Client: What surface does my minibinder cover on its target, a DUF6985 domain-containing protein from Eubacteriales?

The target sequence, possibly one domain of the protein, is: MSKEKFLIWGRAFELNVQYDCYEDEDILPAQKVAFAFFKGEADHILNSDQEIKKYCLENNGAEIGEVIDNIFKYVIPVSIFVKRDEKKHVVAVMCNYKFDIEHGIALLFVNEKLVQIGSQDIVS

The starting binder is: MSKKKKKRRIFLQILKLIIKILKIGVWEEIHNSKDWEEDPNYQILEKILQQLSILKQEIEKKLKQ

Here is the predicted structure of the unmutated complex.
Amino acid sequence: MSKEKFLIWGRAFELNVQYDCYEDEDILPAQKVAFAFFKGEADHILNSDQEIKKYCLENNGAEIGEVIDNIFKYVIPVSIFVKRDEKKHVVAVMCNYKFDIEHGIALLFVNEKLVQIGSQDIVS
Amino acid sequence: MSKKKKKRRIFLQILKLIIKILKIGVWEEIHNSKDWEEDPNYQILEKILQQLSILKQEIEKKLKQ
Repeated sequence: MSKEKFLIWGRAFELNVQYDCYEDEDILPAQKVAFAFFKGEADHILNSDQEIKKYCLENNGAEIGEVIDNIFKYVIPVSIFVKRDEKKHVVAVMCNYKFDIEHGIALLFVNEKLVQIGSQDIVS
Repeated sequence: MSKKKKKRRIFLQILKLIIKILKIGVWEEIHNSKDWEEDPNYQILEKILQQLSILKQEIEKKLKQ
């Protein structure tokens, strides 16, 4: 299990990289390429905390209030998940979420663009 | 399902509940810290959350077997 360093929302993390593969199959070369492109763009696409703050306020504004000063009081990155896809780079940042310990948060990136934030179910 | 396999599944479900309870406690410590990012003990709380999530994932794999 490989670990990689990321700057996420202004703070450094060392995260496990997990590849989606069937038990009887190896990871695809395309998945290694997808991670390499994601890593190359990571500083740009993981810089702003505005979208994750918006998600938290939309779903749990009653518990949080109107403003999030520090996103890391609610969301802690855990791992990177690389989906099995040969045509697109599909990579997710998997996170713990204070208000949904069971399902957490996933930030889903396609071709180095954030396309969805939701529970871990959006990645399956 | 054999009696042994059913007992193992029950044990694994109990472990998942314990992990959830531990995460609740860690989140409370994070929430109660005013300067948590500058607190050397905070970095261990973050690591604990990460490891508990990985352990939960391994338990879920076992439950699918």

Consultant: It covers a patch of strands and the loops and short helix beside them. The target offers hydrophobic side chains at Phe13, Ile76, Val78 and Ile101, a polar Asn96, and charges at Arg11, Lys73, Lys98 and Glu102. Your binder meets them with two helices and a connecting loop, with its Trp27 lying across the middle. Every structure and outcome here is a computed prediction of the interface, and none is a laboratory measurement.

Client: Taking your starting point as that sequence, how does W36F+L49Q fare?

Consultant: It is a predicted loss. In the starting binder, loop residue Trp36 rests against the target's Asn70, Phe72 and Lys73, while Leu49 in the second helix makes a backbone hydrogen bond to target Asn96. The mutant cannot be placed reliably, so neither the smaller ring nor the polar glutamine can be singled out.

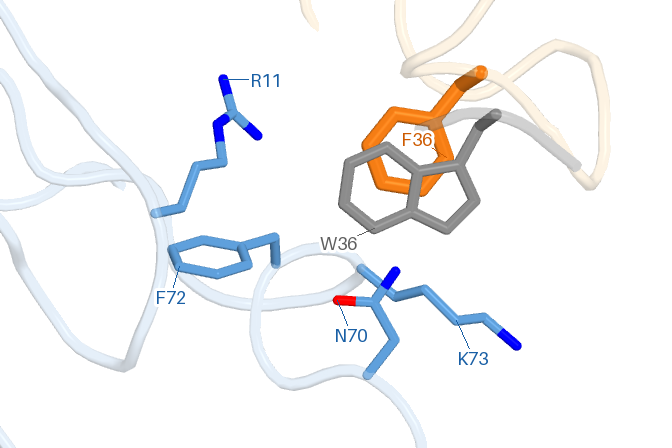
W36F near target Asn70, Phe72 and Lys73, with the old side chain gray, the new one orange and target residues blue. These views use one predicted model apiece and draw its polar contacts as dashes; the text follows the consensus of the predictions, so the two can differ.

Client: What about Q50N+Q57N?

Consultant: Predicted affinity is about unchanged. Both second-helix side chains get shorter. Asn50 keeps the hydrogen bond to the target's Pro77 backbone and adds contacts with its Val78 and Asn96, but Asn57 gives up the bond to target Gln18. These changes may offset each other, and the starting design remains the current lead.

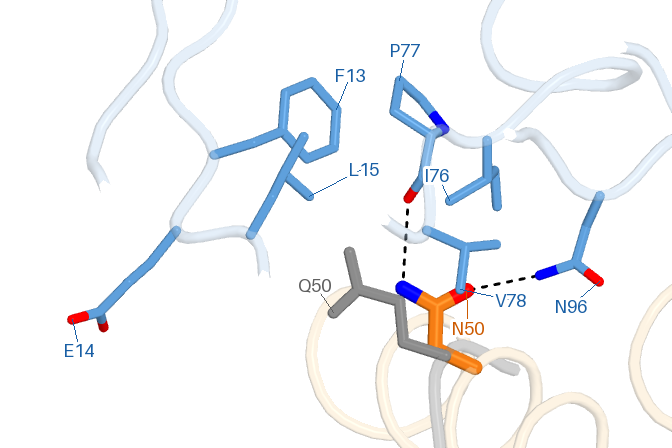
Q50N with target Phe13, Ile76, Pro77, Val78 and Asn96.

Client: And K20W+I24Y, in the first helix?

Consultant: Predicted affinity rises, and this becomes the current lead. Lys20 only grazes the target's Ile101, whereas Trp20 lies against both Ile101 and Glu102. Tyr24 keeps isoleucine's contact with Ile101. Broad rings plausibly cover this hydrophobic loop residue better. The binder's Glu28 and Lys56 also gain salt bridges to target Lys98 and Glu102, respectively.

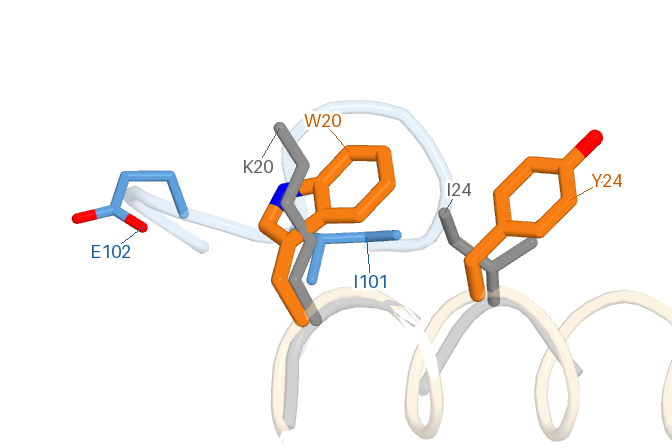
K20W and I24Y beside target Ile101 and Glu102.

Client: How does I30W+Q57L compare?

Consultant: It scores far below the current lead. Ile30, in the first helix, just brushes the target's Lys73, and Gln57 hydrogen-bonds to its Gln18. Tryptophan adds bulk and leucine cannot make that bond, but the mutant's position is too uncertain to show which matters.

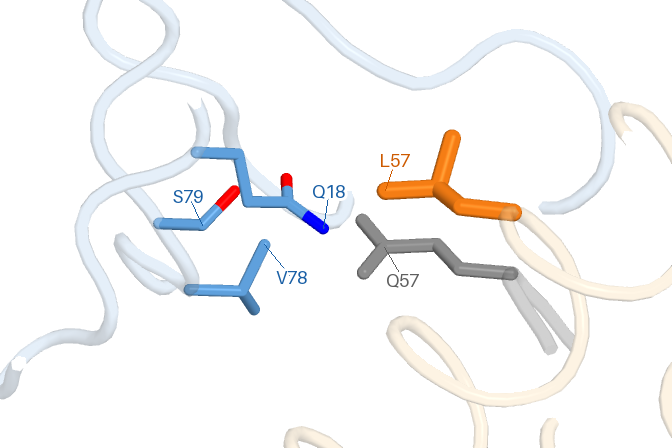
Q57L with target Gln18, Val78 and Ser79.

Client: What happens with H31Y+L49V?

Consultant: Predicted affinity falls sharply. The binder's His31 bonds to the backbone of target Lys73 and nestles among Lys73, Tyr74 and Lys98, while Leu49 lightly touches target Ile76 and Asn96. No dependable complex emerges. Tyrosine may be too large, or valine may suit the helix poorly, but both are guesses.

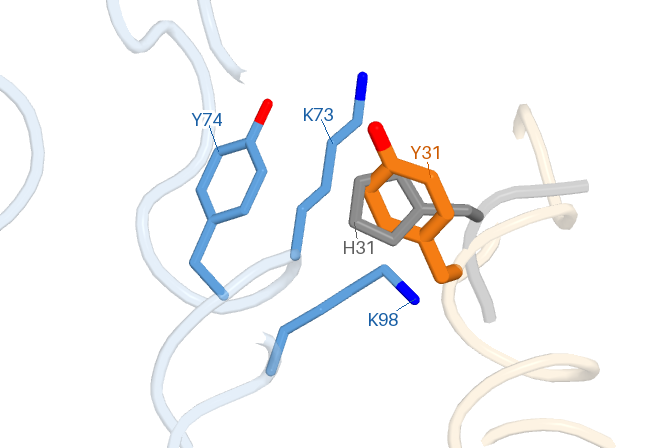
H31Y among target Lys73, Tyr74 and Lys98.

Client: What does S53G do?

Consultant: It is predicted to improve binding, and it joins the current lead. Ser53, in the second helix, touches the target's Val78 and hydrogen-bonds to its Asn96, while glycine scarcely reaches either. The binder's Gln57 gains a bond to target Ser79, though Lys56 loses its salt bridge. Removing the side chain may let the helix settle more favorably against the strands.

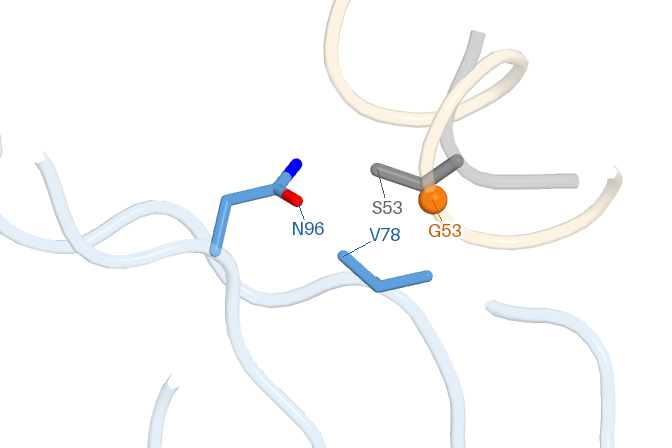
S53G facing target Val78 and Asn96.

Client: What about Q50N by itself?

Consultant: Predicted affinity falls. Asn50 keeps the bond to the target's Pro77 backbone, but this time adds nothing, and the binder's His31 stops packing against target Lys73. The contacts do not fully explain the loss. The earlier, neutral result had a different background and a second mutation.

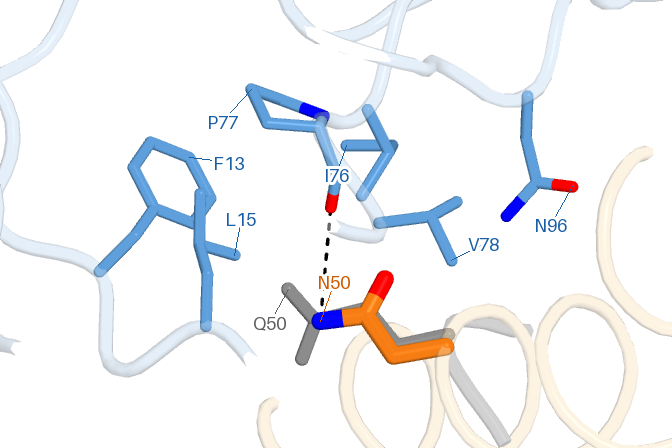
Q50N near target Phe13, Ile76, Pro77 and Val78.

Client: And W36V+L49A?

Consultant: That is predicted to impair binding. Val36 holds none of tryptophan's contacts with the target's Asn70, Phe72 and Lys73. Ala49 keeps the backbone bond to target Asn96 but loses leucine's packing there and on Ile76. The binder's His31 and Glu37 also lose hydrogen bonds, so trimming both sites may remove too much support.

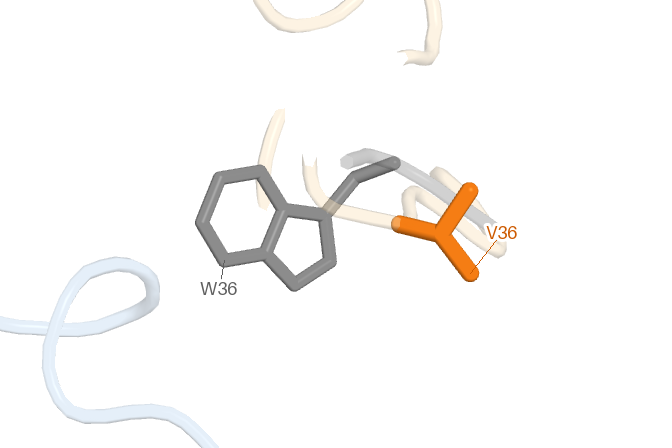
W36V, with the old binder laid onto the new pose and no target residue close enough to draw.

Client: How about S33I+W36V?

Consultant: This pair scores above the current lead and replaces it. In the binder's loop, Ser33 has no lasting contact, whereas Ile33 makes a backbone hydrogen bond to target Lys73. Val36 retains only the contact with target Asn70, but the binder's Ile30 and Tyr42 now pack against target Lys73 and Phe72, respectively. The loop seems to reseat, with neighbors covering what tryptophan vacates, though neither mutation can take the credit alone.

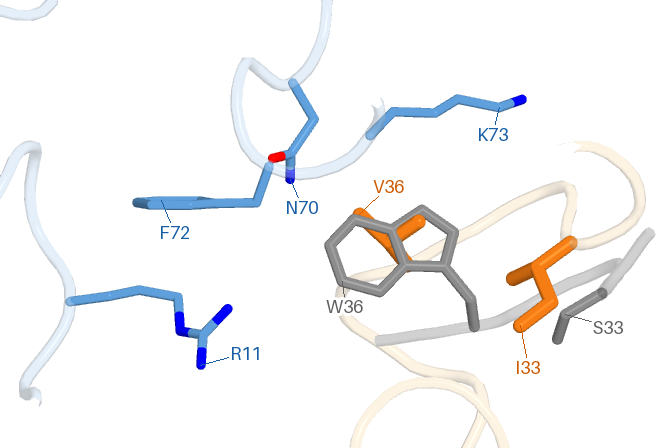
S33I and W36V with target Arg11, Asn70, Phe72 and Lys73.

Client: What is the outcome for E46K+Q65M?

Consultant: A predicted loss. Glu46, in the second helix, forms a salt bridge with the target's Arg11. Lysine still touches target Ile76, but replaces that attraction with a like charge, which is the likelier cause. At the binder's tail, Met65 also has less contact with target Glu23 than glutamine does.

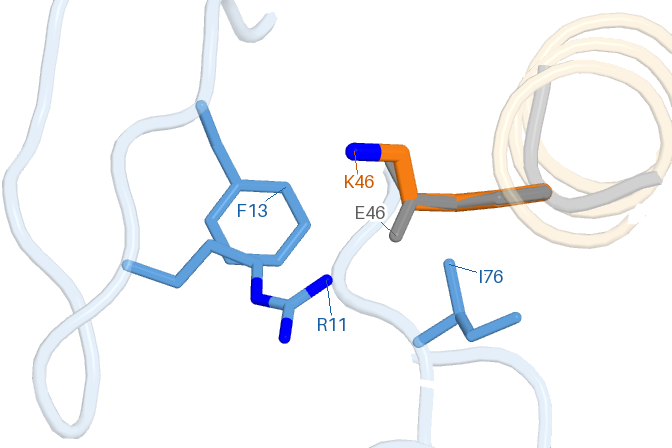
E46K with target Arg11, Phe13 and Ile76.

Client: And Q57L+E60L?

Consultant: It scores about level with the current lead, which stays. Leu57 trades hydrogen bonds to the target's Gln18 and Ser79 for hydrophobic contact with its Met94. Leu60 removes a negative charge near target Glu102 but makes no lasting contact. Since Leu57 is tolerated here, suspicion for the I30W+Q57L result shifts toward Trp30.

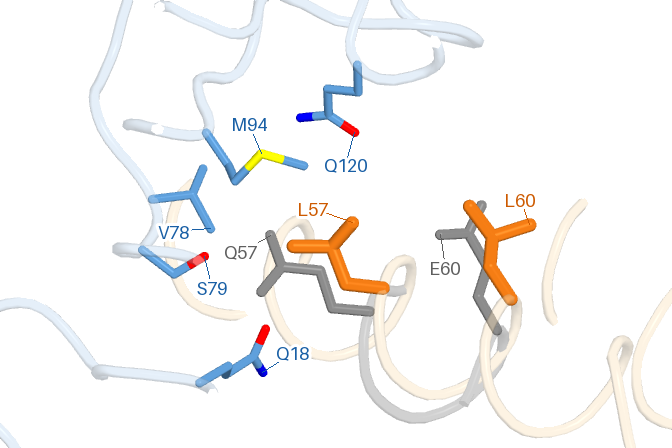
Q57L and E60L with target Gln18, Ser79, Met94 and Gln120.

Client: What if W20K restores the original lysine?

Consultant: The mutant scores below the current lead. Lys20 still meets the target's Ile101 but lacks tryptophan's contact with Glu102, and the binder's Lys56 stops packing there too. This single change shows that Trp20 contributes in its own right. Its broad ring apparently suits this loop better than a flexible chain, even one opposite in charge to Glu102.

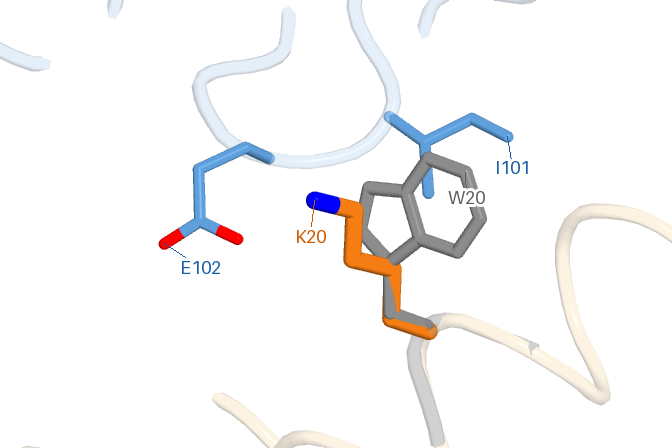
W20K beside target Ile101 and Glu102.

Client: How does W20M+G53L do?

Consultant: Predicted affinity drops steeply, and the binder has no trustworthy placement. Methionine removes the ring covering the target's Ile101 and Glu102, while leucine adds bulk facing its Val78 and Asn96. Both run against the earlier single mutations, so either could be responsible.

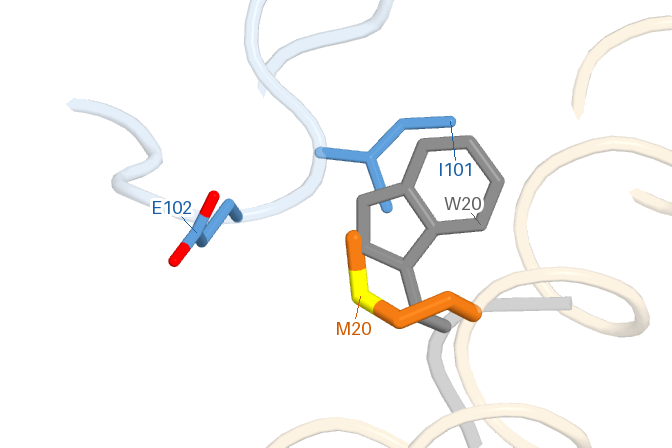
W20M next to target Ile101 and Glu102.

Client: What about I30W+Q65K?

Consultant: It is a large predicted loss. Trp30 keeps isoleucine's contact with the target's Lys73, reaches its Ile76 and bonds to its Phe72 backbone. However, the binder's Ile33 and Tyr42 lose their hydrogen bonds to target Lys73 and Phe72, and Val36 leaves target Asn70. The big ring may displace the loop. Lys65 also drops the tail's contact with target Glu23.

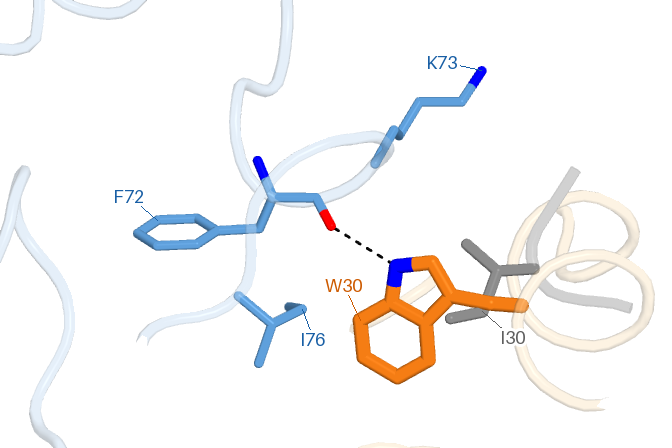
I30W among target Phe72, Lys73 and Ile76.

Client: And W27Y+I30Y?

Consultant: That is predicted to impair binding severely. The binder's Trp27 spans target residues Tyr74 to Ile76, Asn96 to Lys98, and Ile101. The smaller Tyr27 bonds to the Tyr74 backbone but no longer covers hydrophobic Val75, Ile76 or Ile101. Tyr30 bonds to the target's Phe72 backbone, while the binder's Ile33 and Val36 again lose their holds. Both mutations may contribute.

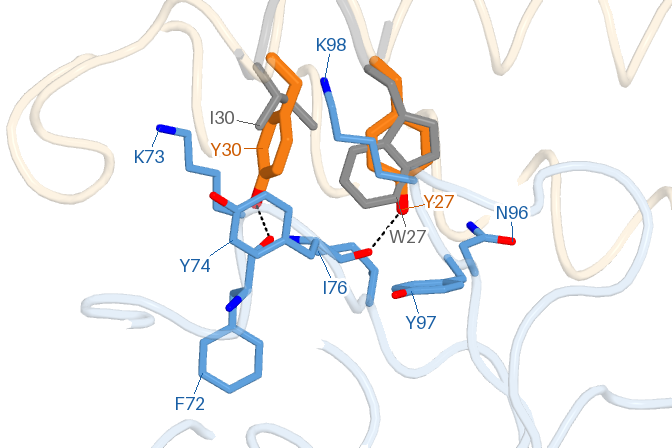
W27Y and I30Y with target Phe72, Lys73, Tyr74, Ile76, Asn96 and Lys98.

Client: Where does W20I+Y42K land?

Consultant: Far below the current lead in predicted affinity. Ile20 keeps contact with the target's Glu102 but misses Ile101. In the second helix, Tyr42 packs against target Phe72 and bonds to its backbone, whereas Lys42 merely skims target Asn70. Losing aromatic cover at two separate sites plausibly explains the drop.

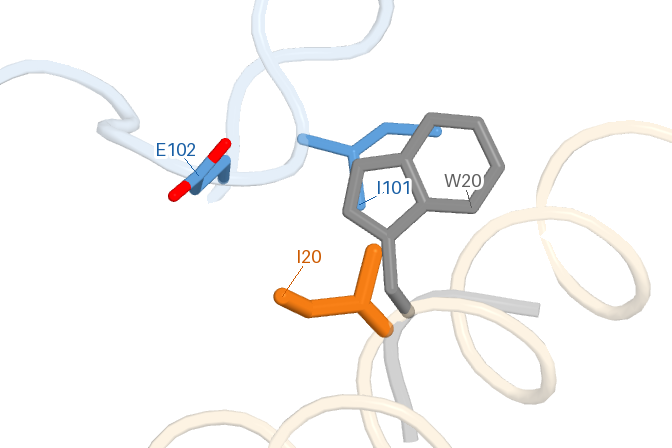
W20I near target Ile101 and Glu102.

Client: What do you make of H31Q+Q50M?

Consultant: It is a predicted gain and becomes the current lead. His31 by now makes only slight contact with the target's Lys73 and Lys98, while Gln31 packs against both and bonds to the Lys73 backbone. Met50 gives up the bond to target Pro77 but adds Phe13 to its contact with Ile76, a natural setting for a flexible hydrophobic chain. The binder's Glu28 also salt-bridges to target Lys98. Each mutation's share is unresolved.

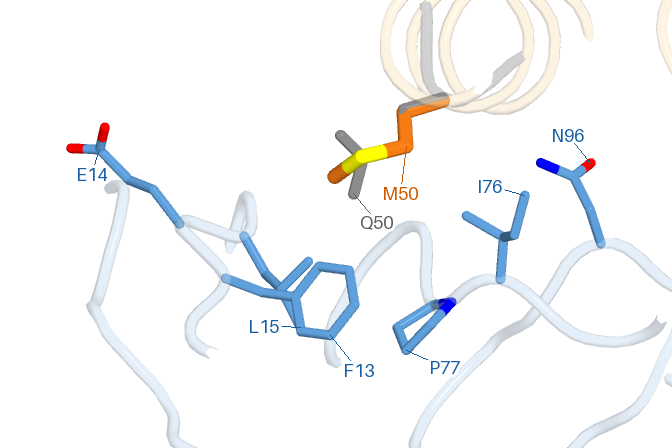
Q50M with target Phe13, Ile76, Pro77 and Asn96.

Client: How about K23S+E46W?

Consultant: Predicted affinity falls a long way. The binder's Lys23 hydrogen-bonds to target Asn96 and lies against Ile101, which serine is probably too short to match. Trp46 cannot replace glutamate's salt bridge to target Arg11. The modelled complex is too uncertain to separate these effects.

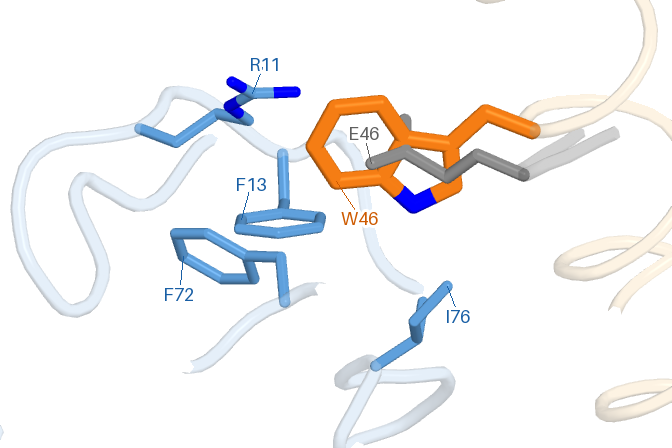
E46W with target Arg11, Phe13, Phe72 and Ile76.

Client: And I30Y+K34R?

Consultant: It scores far below the current lead. Neither lysine nor arginine at loop position 34 holds on to the target, which points toward Tyr30. That ring adds a bond to the target's Phe72 backbone and contact with its Ile76, but the binder's Gln31 stops packing on target Lys73 and Ile33 loses its bond there. Crowding is again a reasonable inference.

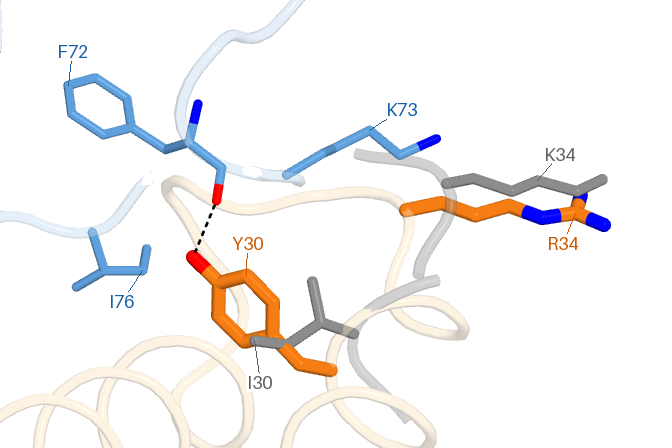
I30Y and K34R, with target Phe72, Lys73 and Ile76.

Client: Which design is best overall?

Consultant: The current lead, carrying K20W+I24Y+H31Q+S33I+W36V+Q50M+S53G. It scores far above the start, with a confidently predicted interface.

Its sequence is: MSKKKKKRRIFLQILKLIIWILKYGVWEEIQNIKDVEEDPNYQILEKILMQLGILKQEIEKKLKQ

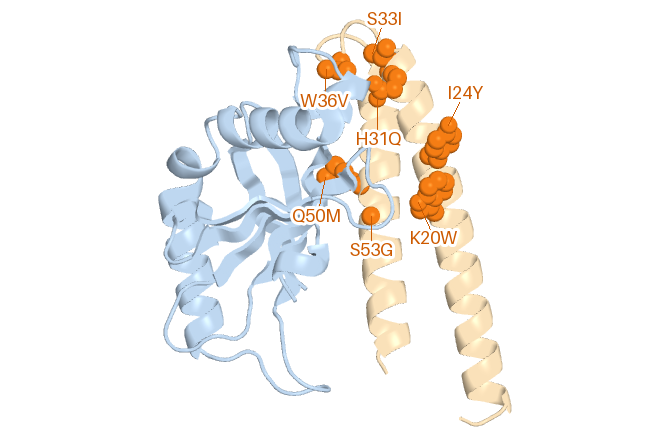
The final complex, with the target pale blue, the binder pale orange and side chains that differ from the start as orange spheres.

Client: So what does this target want from a binder?

Consultant: The predictions favor aromatic cover from the first helix, with Trp27 across the center and Trp20, alongside Tyr24, on the target's Ile101. Trp20 has direct support, since lysine alone does worse there. Binder Lys23 supplies a hydrogen bond to target Asn96, and binder Lys16 and Glu28 complement target Glu102 and Lys98.

Around the target's Phe72 and Lys73, they favor a moderately sized Ile30, a polar Gln31, the loop pairing of Ile33 and Val36, and an aromatic Tyr42. Along the second helix, they favor an acid at 46 for target Arg11, hydrophobic Leu49 and Met50 near target Ile76, and glycine at 53. Positions 57 and 60 appear more forgiving.

They disfavor large rings at binder position 30, shrinking the aromatics at 20, 27 or 42, replacing Leu49, losing the acid at 46, and bulk at 53, although most of that evidence comes from paired mutations. Above all, they favor side chains that fit with their neighbors, since a ring that adds contacts of its own can still accompany a large predicted loss.